The starting design is an antibody Fv modelled against a DUF3846 domain-containing protein from Enterobacteriaceae. Its VH loops cover an acidic stretch and a hydrophobic patch, while its VL loops rest on the neighbouring helix and loops. Every structure and outcome here is computed rather than measured.

Target: MALLISADDRITRLSPLDLEGSRDNDGAFSLADMQQLVGGYIEAVKLNPVIVHENIRYCWLIINEEGKLLSLPVNKNATLLVKSVISPGDYIVGNALMLEETEFQ

Starting design: VH: EVQLQESGPSLVKPSQTLSLTCSVTGDSDTNGYWNWIRKFPGNKLEYMGYISSSGRTHYNPSLESRISITRDTSKNQYYLQLNSVTTEDTATYFCARYRNFSDIWYWGQGTTLTVSS VL: QAVVTQESALTTSPGETVTLTCRSSTGAVASRHFINWVQEKPDHLFTGLIGGTSHRIPGVPARFSGSLIGDKAALTITGAQTEDEAIYFCALPYGGHVVFGGGTKLTVL

The two are predicted to dock like this:
């Protein structure tokens, strides 16, 4: 199950199986569905170390590749969740999608 | 580490097309923006535009009618084309990579281009 | 559309605190205006210092800090050193591109 963290403070659990465009994609989100969820073209960041949240191992962070240039709002929840893999004072903007290893191809 | 180097002619005549190449080495990560920025005589910087790793382009509106930014990902090269140049396009041209996730900019060394008859 | 204004020149001495400012013609600079600061040293050597108004880039000396002061963005150098003599540009993301300020020449005597 992926974690969709919207910049408006909503956190939603989501599976590729819940999305018509991803349900036949071998357990992974399609590019089009990831773009829709973050509202633009994507930057895929491999999380090293992986992030464990509520007993799920998240290996990927998907964000808008233009988010800071477009001045998208700071995502406080995403920033806190990925604190271990960003530098002090850095931040995540816009909607963020955290994926398990098999949910990204 | 990551290195960017601009190359191309140092002199172009008015009304011709300026063409520059940015060659990138030392990085296997394909995420980010590949930007063109120029510095005029008198120390003013102008942001020209970018091409993203997904191929999306965005241009400074003041240049939109004359500019094209393209890439060849197999060569890890990024290209600037500026049509119909005038002496006002004389500047030092830089390519720069920006990574949205980390806020890190990598700047090239710059290449000086003169537009003159 | 946007014009970004900086002090044209400032002079300081080693050990002093100096603050450079960055103003936008479109109104007050707010936290959602992710101001970047870059340093230019001789021979066109550009180095990013600050992203997102206050994020000091890894490897940048701790004497550099970014903030908002009133309606402006600010770069503060706490305990300036002679090697900090440079031109400093702020950059304002705007409509999918970037607007640079005119640059501040900092002299350290």
């Amino acid at each position: 199950m992926a974690l969709l963290i919207s910049a408006d403070d909503r956190i939603t659990r989501l599976s590729p199986l819940d999305l018509e465009g991803s349900r036949d994609n071998d357990g992974a989100f399609s590019l089009a569905d990831m773009q829709q969820l973050v509202g633009g073209y994507i930057e895929a960041v491999k999380l090293n170390p992986v992030i464990v949240h509520e007993n799920i191992r998240y290996c990927w962070l998907i964000i808008n590749e233009e988010g800071k240039l477009l001045s998208l709002p700071v995502n406080k929840n995403a920033t806190l969740l990925v604190k271990s893999v960003i530098s002090p004072g850095d931040y995540i903007v816009g909607n963020a999608l955290m994926l398990e290893e098999t949910e990204f191809q | 580490e990551v290195q960017l180097q601009e190359s191309g002619p140092s002199l172009v005549k008015p009304s011709q097309t300026l063409s520059l190449t940015c060659s990138v080495t030392g990085d296997s990560d394909t995420n980010g923006y590949w930007n063109w920025i120029r510095k005029f005589p008198g120390n003013k910087l102008e942001y020209m535009g970018y091409i993203s790793s997904s191929g999306r382009t965005h241009y400074n509106p003041s240049l939109e009618s004359r500019i094209s930014i393209t890439r060849d990902t197999s060569k890890n090269q990024y290209y600037l084309q500026l049509n119909s140049v005038t002496t006002e396009d004389t500047a030092t041209y830089f390519c720069a990579r920006y990574r949205n996730f980390s806020d890190i900019w990598y700047w090239g060394q710059g290449t000086t281009l003169t537009v003159s008859s | 559309q946007a014009v970004v204004t900086q002090e044209s020149a400032l002079t300081t001495s080693p050990g002093e605190t100096v603050t450079l400012t960055c103003r936008s013609s479109t109104g007050a600079v707010a936290s959602r205006h992710f101001i970047n600061w870059v340093q230019e040293k001789p021979d066109h050597l550009f180095t990013g210092l600050i992203g997102g108004t206050s994020h000091r880039i890894p490897g940048v000396p701790a004497r550099f800090s970014g903030s908002l002061i009133g309606d402006k963005a600010a770069l503060t150098i706490t305990g300036a050193q002679t090697e900090d003599e440079a031109i400093y540009f702020c950059a304002l993301p705007y409509g999918g591109h970037v607007v640079f300020g005119g640059g501040t020449k900092l002299t350290v005597l």

Numbering is sequential along each chain, not by an antibody scheme. Binder residues are marked VH or VL, and unmarked residues belong to the target.

In CDR-H3, VH F101 lies among V45, L61, I63, I86 and I92, flanked by salt bridges from VH R99 to E43 and from VH D103 to K68. CDR-H2 offers hydroxyl groups and an arginine to E65 and E66. VL F34 sits against a surface that includes V74 and Y91, and VL H55 meets the loop from S87 to D90. Each variant is built on and compared with the reference, the best design so far.

## Variant 1: VL F34A + G52E

VL F34A + G52E, placed in the starting design, shifts predicted binding very unfavorably. In the reference, VL F34 contacts K68, S71, V74, Y91 and V93, and the backbone of VL G52 hydrogen-bonds to Y91. The variant cannot be placed reliably, so its contacts are unknown. Losing the ring or adding a carboxylate near D90 could each be costly.

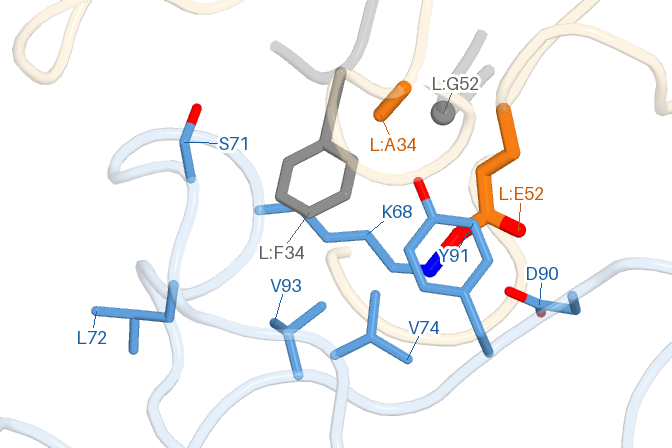
VL F34A + G52E near K68, V74, D90 and Y91, with old side chains gray, new ones orange and target residues blue. Each close-up shows one of several predicted models, with close polar atoms joined by dashes; only those that persist from model to model count as bonds in the text.

## Variant 2: VL F34Y

Here the edit is VL F34Y, and the result is a tighter predicted binder than the reference. The CDR-L1 tyrosine keeps the phenylalanine's packing and adds hydrogen bonds to the backbone of L72 and V74. The hydroxyl likely helps by reaching polar groups at the edge of the ring's site. This variant becomes the reference.

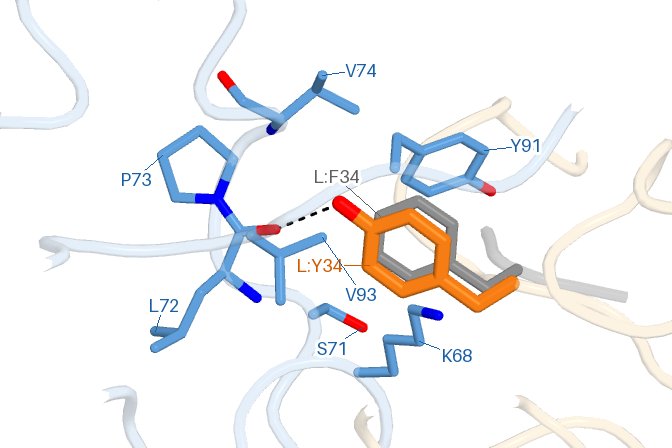
VL F34Y with K68, S71, L72, V74 and Y91.

## Variant 3: VH N100A + VL G95N

What VH N100A + VL G95N does is reduce predicted binding. VH N100 lies against E65 and K68 and bonds to the K68 backbone, whereas alanine retains only its own backbone bond to K68. VL position 95, in CDR-L3, makes no lasting contact either way. VH Y50 also leaves L69, and VH S54 loses its bond to E65. The shortened side chain is a plausible cause, but this pair cannot isolate it.

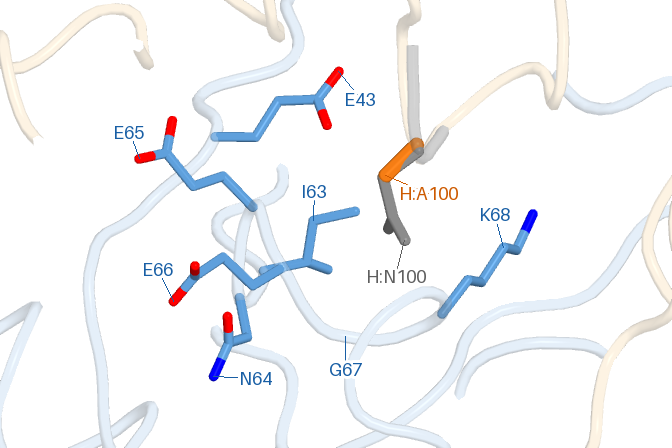
VH N100A with E43, E65 and K68.

## Variant 4: VH D103S + VL G96D

Compared with the reference, VH D103S + VL G96D is predicted to bind worse. Serine trades the aspartate's packing and salt bridge with K68 for a hydrogen bond, and VL position 96 loses a faint contact with L69. The salt bridge may be worth more than relief from the like charge of D90, although either edit could be responsible.

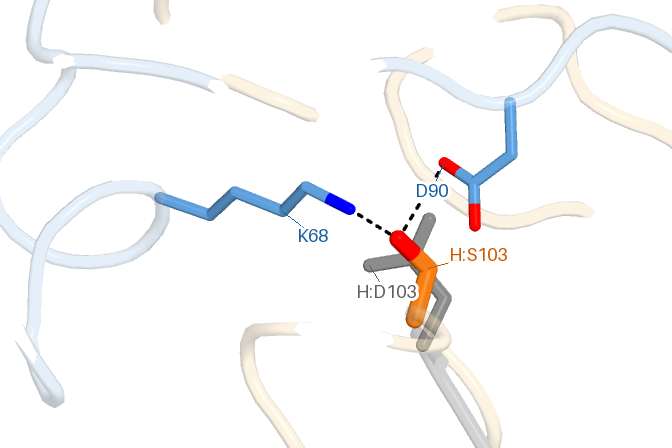
VH D103S with K68 and D90.

## Variant 5: VH N100A

Once VH N100A is introduced alone, the design becomes a weaker predicted binder. The side-chain contacts with E65 and K68 again disappear, and VH F101 loses its backbone bond to E43. A new bond from VH D103 to Y91 apparently does not compensate. In this reference, the alanine is enough to cause a loss.

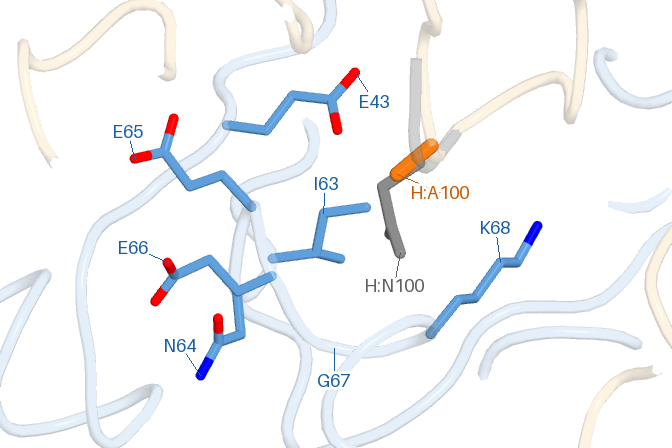
VH N100A beside E43 and the stretch from I63 to K68.

## Variant 6: VL H55S

With VL H55S in place, predicted binding falls sharply. The CDR-L2 histidine bonds to S87 and rests against G89 and D90. Serine still touches D90 and bonds to the P88 backbone, but VL P58 comes away from S87 and VH S54 from Y41. A ring that both covers the loop and hydrogen-bonds seems hard to replace with a small hydroxyl.

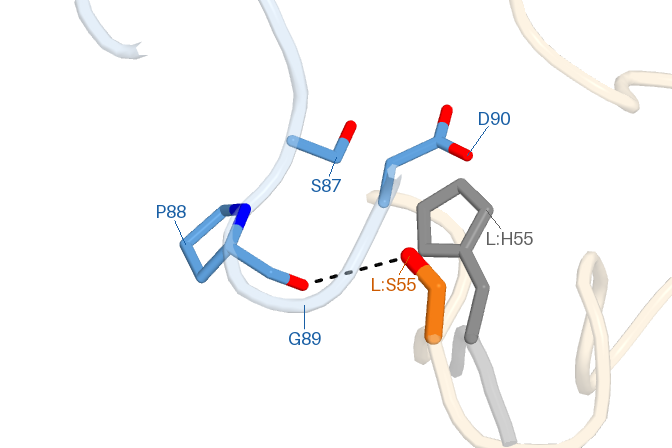
VL H55S with the loop from S87 to D90.

## Variant 7: VH Y50W + F101M

Adding VH Y50W + F101M to the reference shifts modelled binding unfavorably. Tryptophan contacts E66 and L69 but lacks the tyrosine's hydrogen bond to E66. Methionine keeps V45, I86 and I92, loses L61 and I63, and exchanges a backbone bond to E43 for one to S87. Poorer filling of the hydrophobic patch and lost polar contacts may both contribute.

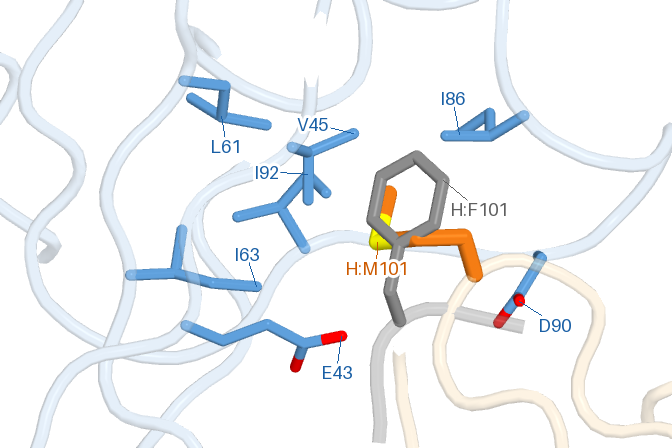
VH F101M with V45, L61, I63, I86 and I92.

## Variant 8: VH F101K + VL P58L

The pair under test is VH F101K + VL P58L, and it gives a far looser predicted binder. Beforehand, VH F101 occupies the hydrophobic patch and VL P58 touches S87. Afterwards, no trustworthy arrangement of the complex emerges. Burying a charge among aliphatic side chains is generally expensive, which makes lysine the likelier cause without clearing leucine.

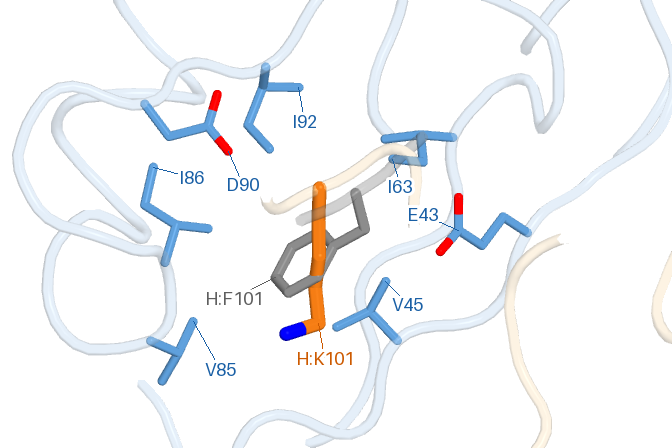
VH F101K with V45, I63, V85, I86 and I92.

## Variant 9: VH N100D + VL H55S

The effect of VH N100D + VL H55S is to reduce predicted binding greatly. Aspartate preserves the asparagine's contacts but brings negative charge close to E43, and serine touches only D90. Since VL H55S alone already causes a large loss, any additional cost of the aspartate remains uncertain.

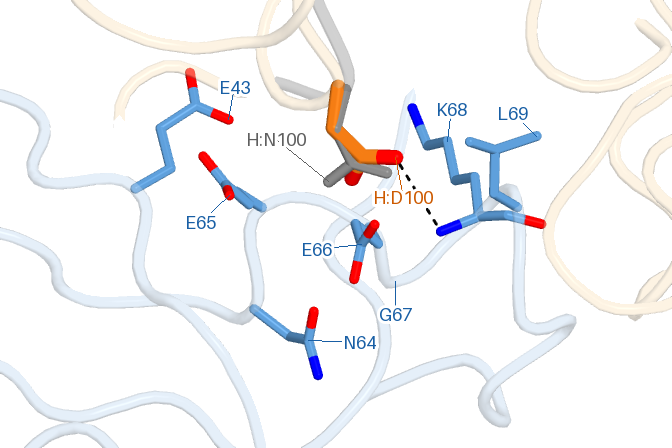
VH N100D with E43, E65 and K68.

## Variant 10: VH R99S + VL G52K

Set against the reference, VH R99S + VL G52K has worse computed binding. Serine reduces the salt bridge with E43 to a hydrogen bond. Lysine adds a salt bridge with D90 and further contact with Y91, but sits near the positive K68, against which VH D103 no longer packs. The gains seem too small to offset the lost ion pair, the repulsion, or both.

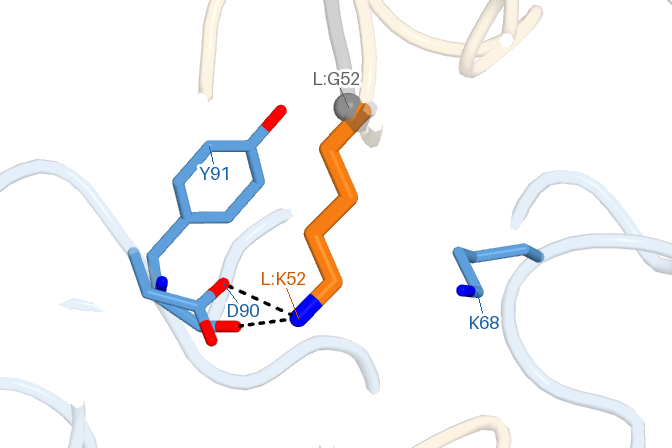
VL G52K with K68, D90 and Y91.

## Variant 11: VH Y33L + N100A

Once VH Y33L + N100A is introduced, the design becomes a tighter predicted binder. In CDR-H1, the tyrosine's contact with L69 gives way to leucine against E65. VH A100 now touches E65 too, and its backbone bonds to E43. VH Y98 takes up L69 and VH F101 reaches V85, although VH S52 loses its bond to E65.

The alanine is unfavorable alone, so leucine either outweighs its cost or lets the loops settle differently around it. Both edits pass into the new reference.

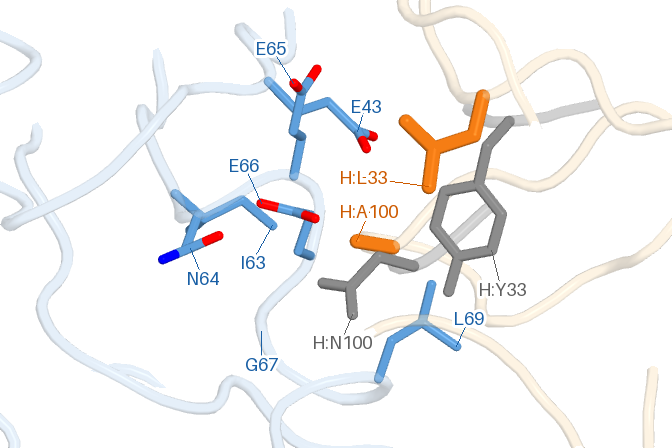
VH Y33L + N100A with E43, E65, E66 and L69.

## Variant 12: VH R56W + VL H55N

With VH R56W + VL H55N in place, expected binding falls. Tryptophan contacts Y41 as arginine does, but removes a positive charge near the acidic stretch. Asparagine touches and hydrogen-bonds to D90 while losing G89. Reduced coverage of this loop would fit the serine result, though the two edits cannot be separated.

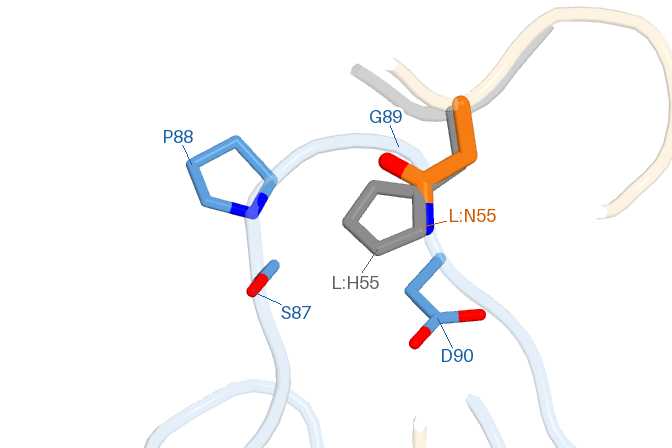
VL H55N with S87, P88, G89 and D90.

## Variant 13: VL G95N

VL G95N, placed in the reference, leaves predicted binding about where it was. Glycine has no stable contact, and asparagine only grazes L69 and L70, while VL G96 gains a backbone bond to L69. The position appears peripheral, and the edit is not kept.

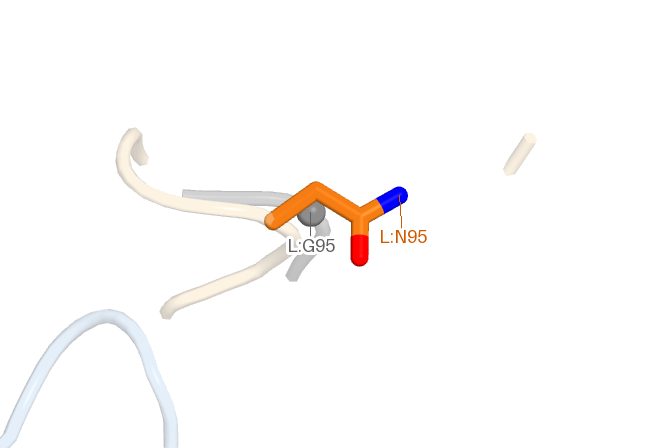
VL G95N, with no target residue close enough to draw.

## Variant 14: VH S54E + VL S31N

The edits here are VH S54E + VL S31N, and the result is predicted to bind about as tightly as the reference. Neither serine holds a persistent contact in this reference. Glutamate comes near the like-charged E65, and asparagine stays unengaged. Solvent exposure may soften the repulsion. Neither edit is kept.

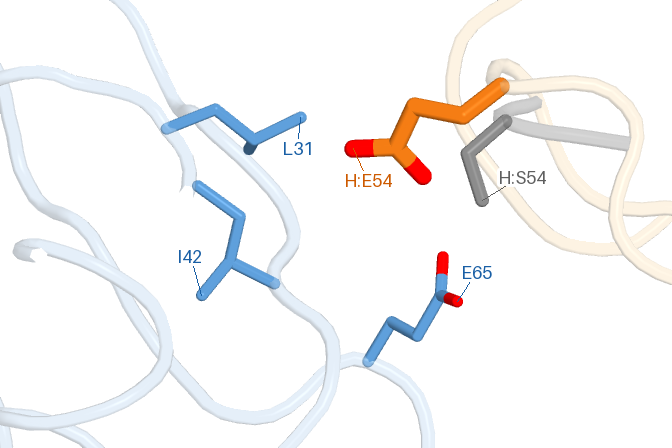
VH S54E with the target's L31, I42 and E65.

## Variant 15: VH F101H + VL P93K

What VH F101H + VL P93K does is cut predicted binding severely. Histidine makes hydrogen bonds to E43 and K68, but of the hydrophobic patch it retains only V45. Lysine keeps the proline's contact with L69 and adds K68 and a backbone bond to S71. Lost hydrophobic packing is a likely explanation, consistent with the other replacements of VH F101.

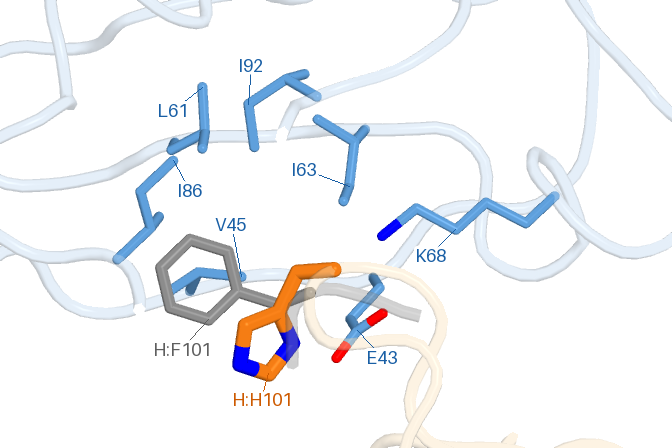
VH F101H with E43, V45, L61, I63, I86 and I92.

## Variant 16: VH N31S + VL P93A

Judged against the reference, VH N31S + VL P93A has far better predicted binding. Serine gives up the asparagine's bond to the A44 backbone, and alanine touches L69 as proline does. Elsewhere, VH L33 and VH R56 gain packing against E66 and VH S54 against Y41, while CDR-L1 loses some contact with S71 and P73. The Fv may settle differently, but the contacts do not explain so large a gain. Both edits are kept.

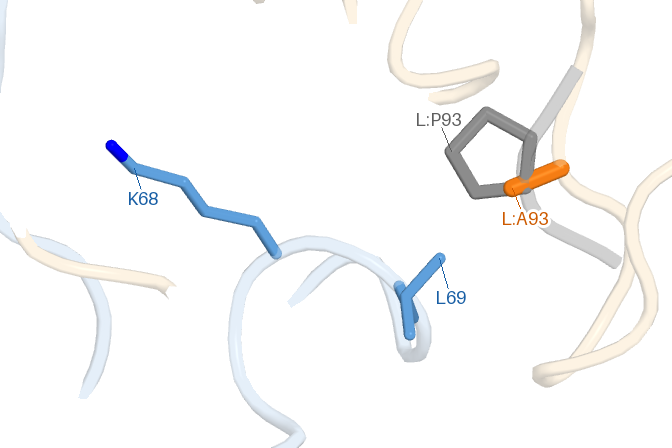
VL P93A with K68 and L69.

## What the target asks of a binder

Variant 16 is the best design overall, with far better predicted binding than the start. It carries VH N31S + Y33L + N100A and VL F34Y + P93A.

Final design: VH: EVQLQESGPSLVKPSQTLSLTCSVTGDSDTSGLWNWIRKFPGNKLEYMGYISSSGRTHYNPSLESRISITRDTSKNQYYLQLNSVTTEDTATYFCARYRAFSDIWYWGQGTTLTVSS VL: QAVVTQESALTTSPGETVTLTCRSSTGAVASRHYINWVQEKPDHLFTGLIGGTSHRIPGVPARFSGSLIGDKAALTITGAQTEDEAIYFCALAYGGHVVFGGGTKLTVL

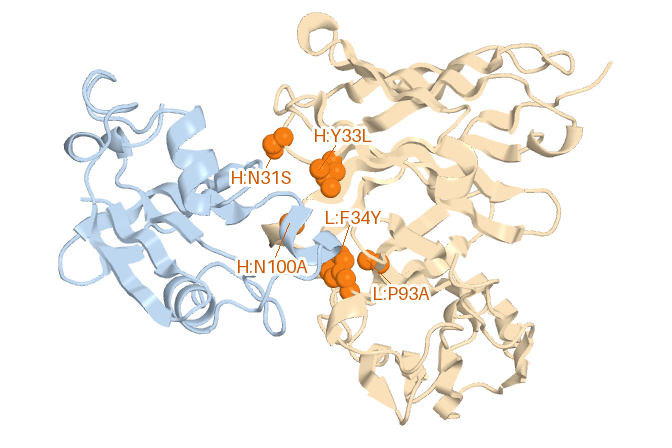
The final complex, with the target pale blue, the binder pale orange and side chains that differ from the start as orange spheres.

The predictions favor a nonpolar aromatic ring at VH 101, flanked by complementary charges: VH R99 for E43 and VH D103 for K68. VH Y50 and VH R56 supply a hydroxyl and a positive charge for E66. These preferences are inferred from paired edits. Single edits give firmer support to histidine at VL 55 and tyrosine at VL 34, although in the final model that tyrosine rests on K68 and L69 without its earlier hydrogen bonds.

Around this core, the predictions favor smaller side chains in particular pairs: VH L33 with VH A100, and VH S31 with VL A93. They argue against polar or charged residues in the hydrophobic patch, removing the flanking salt bridges, shrinking VL H55, and introducing VH N100A without its partner.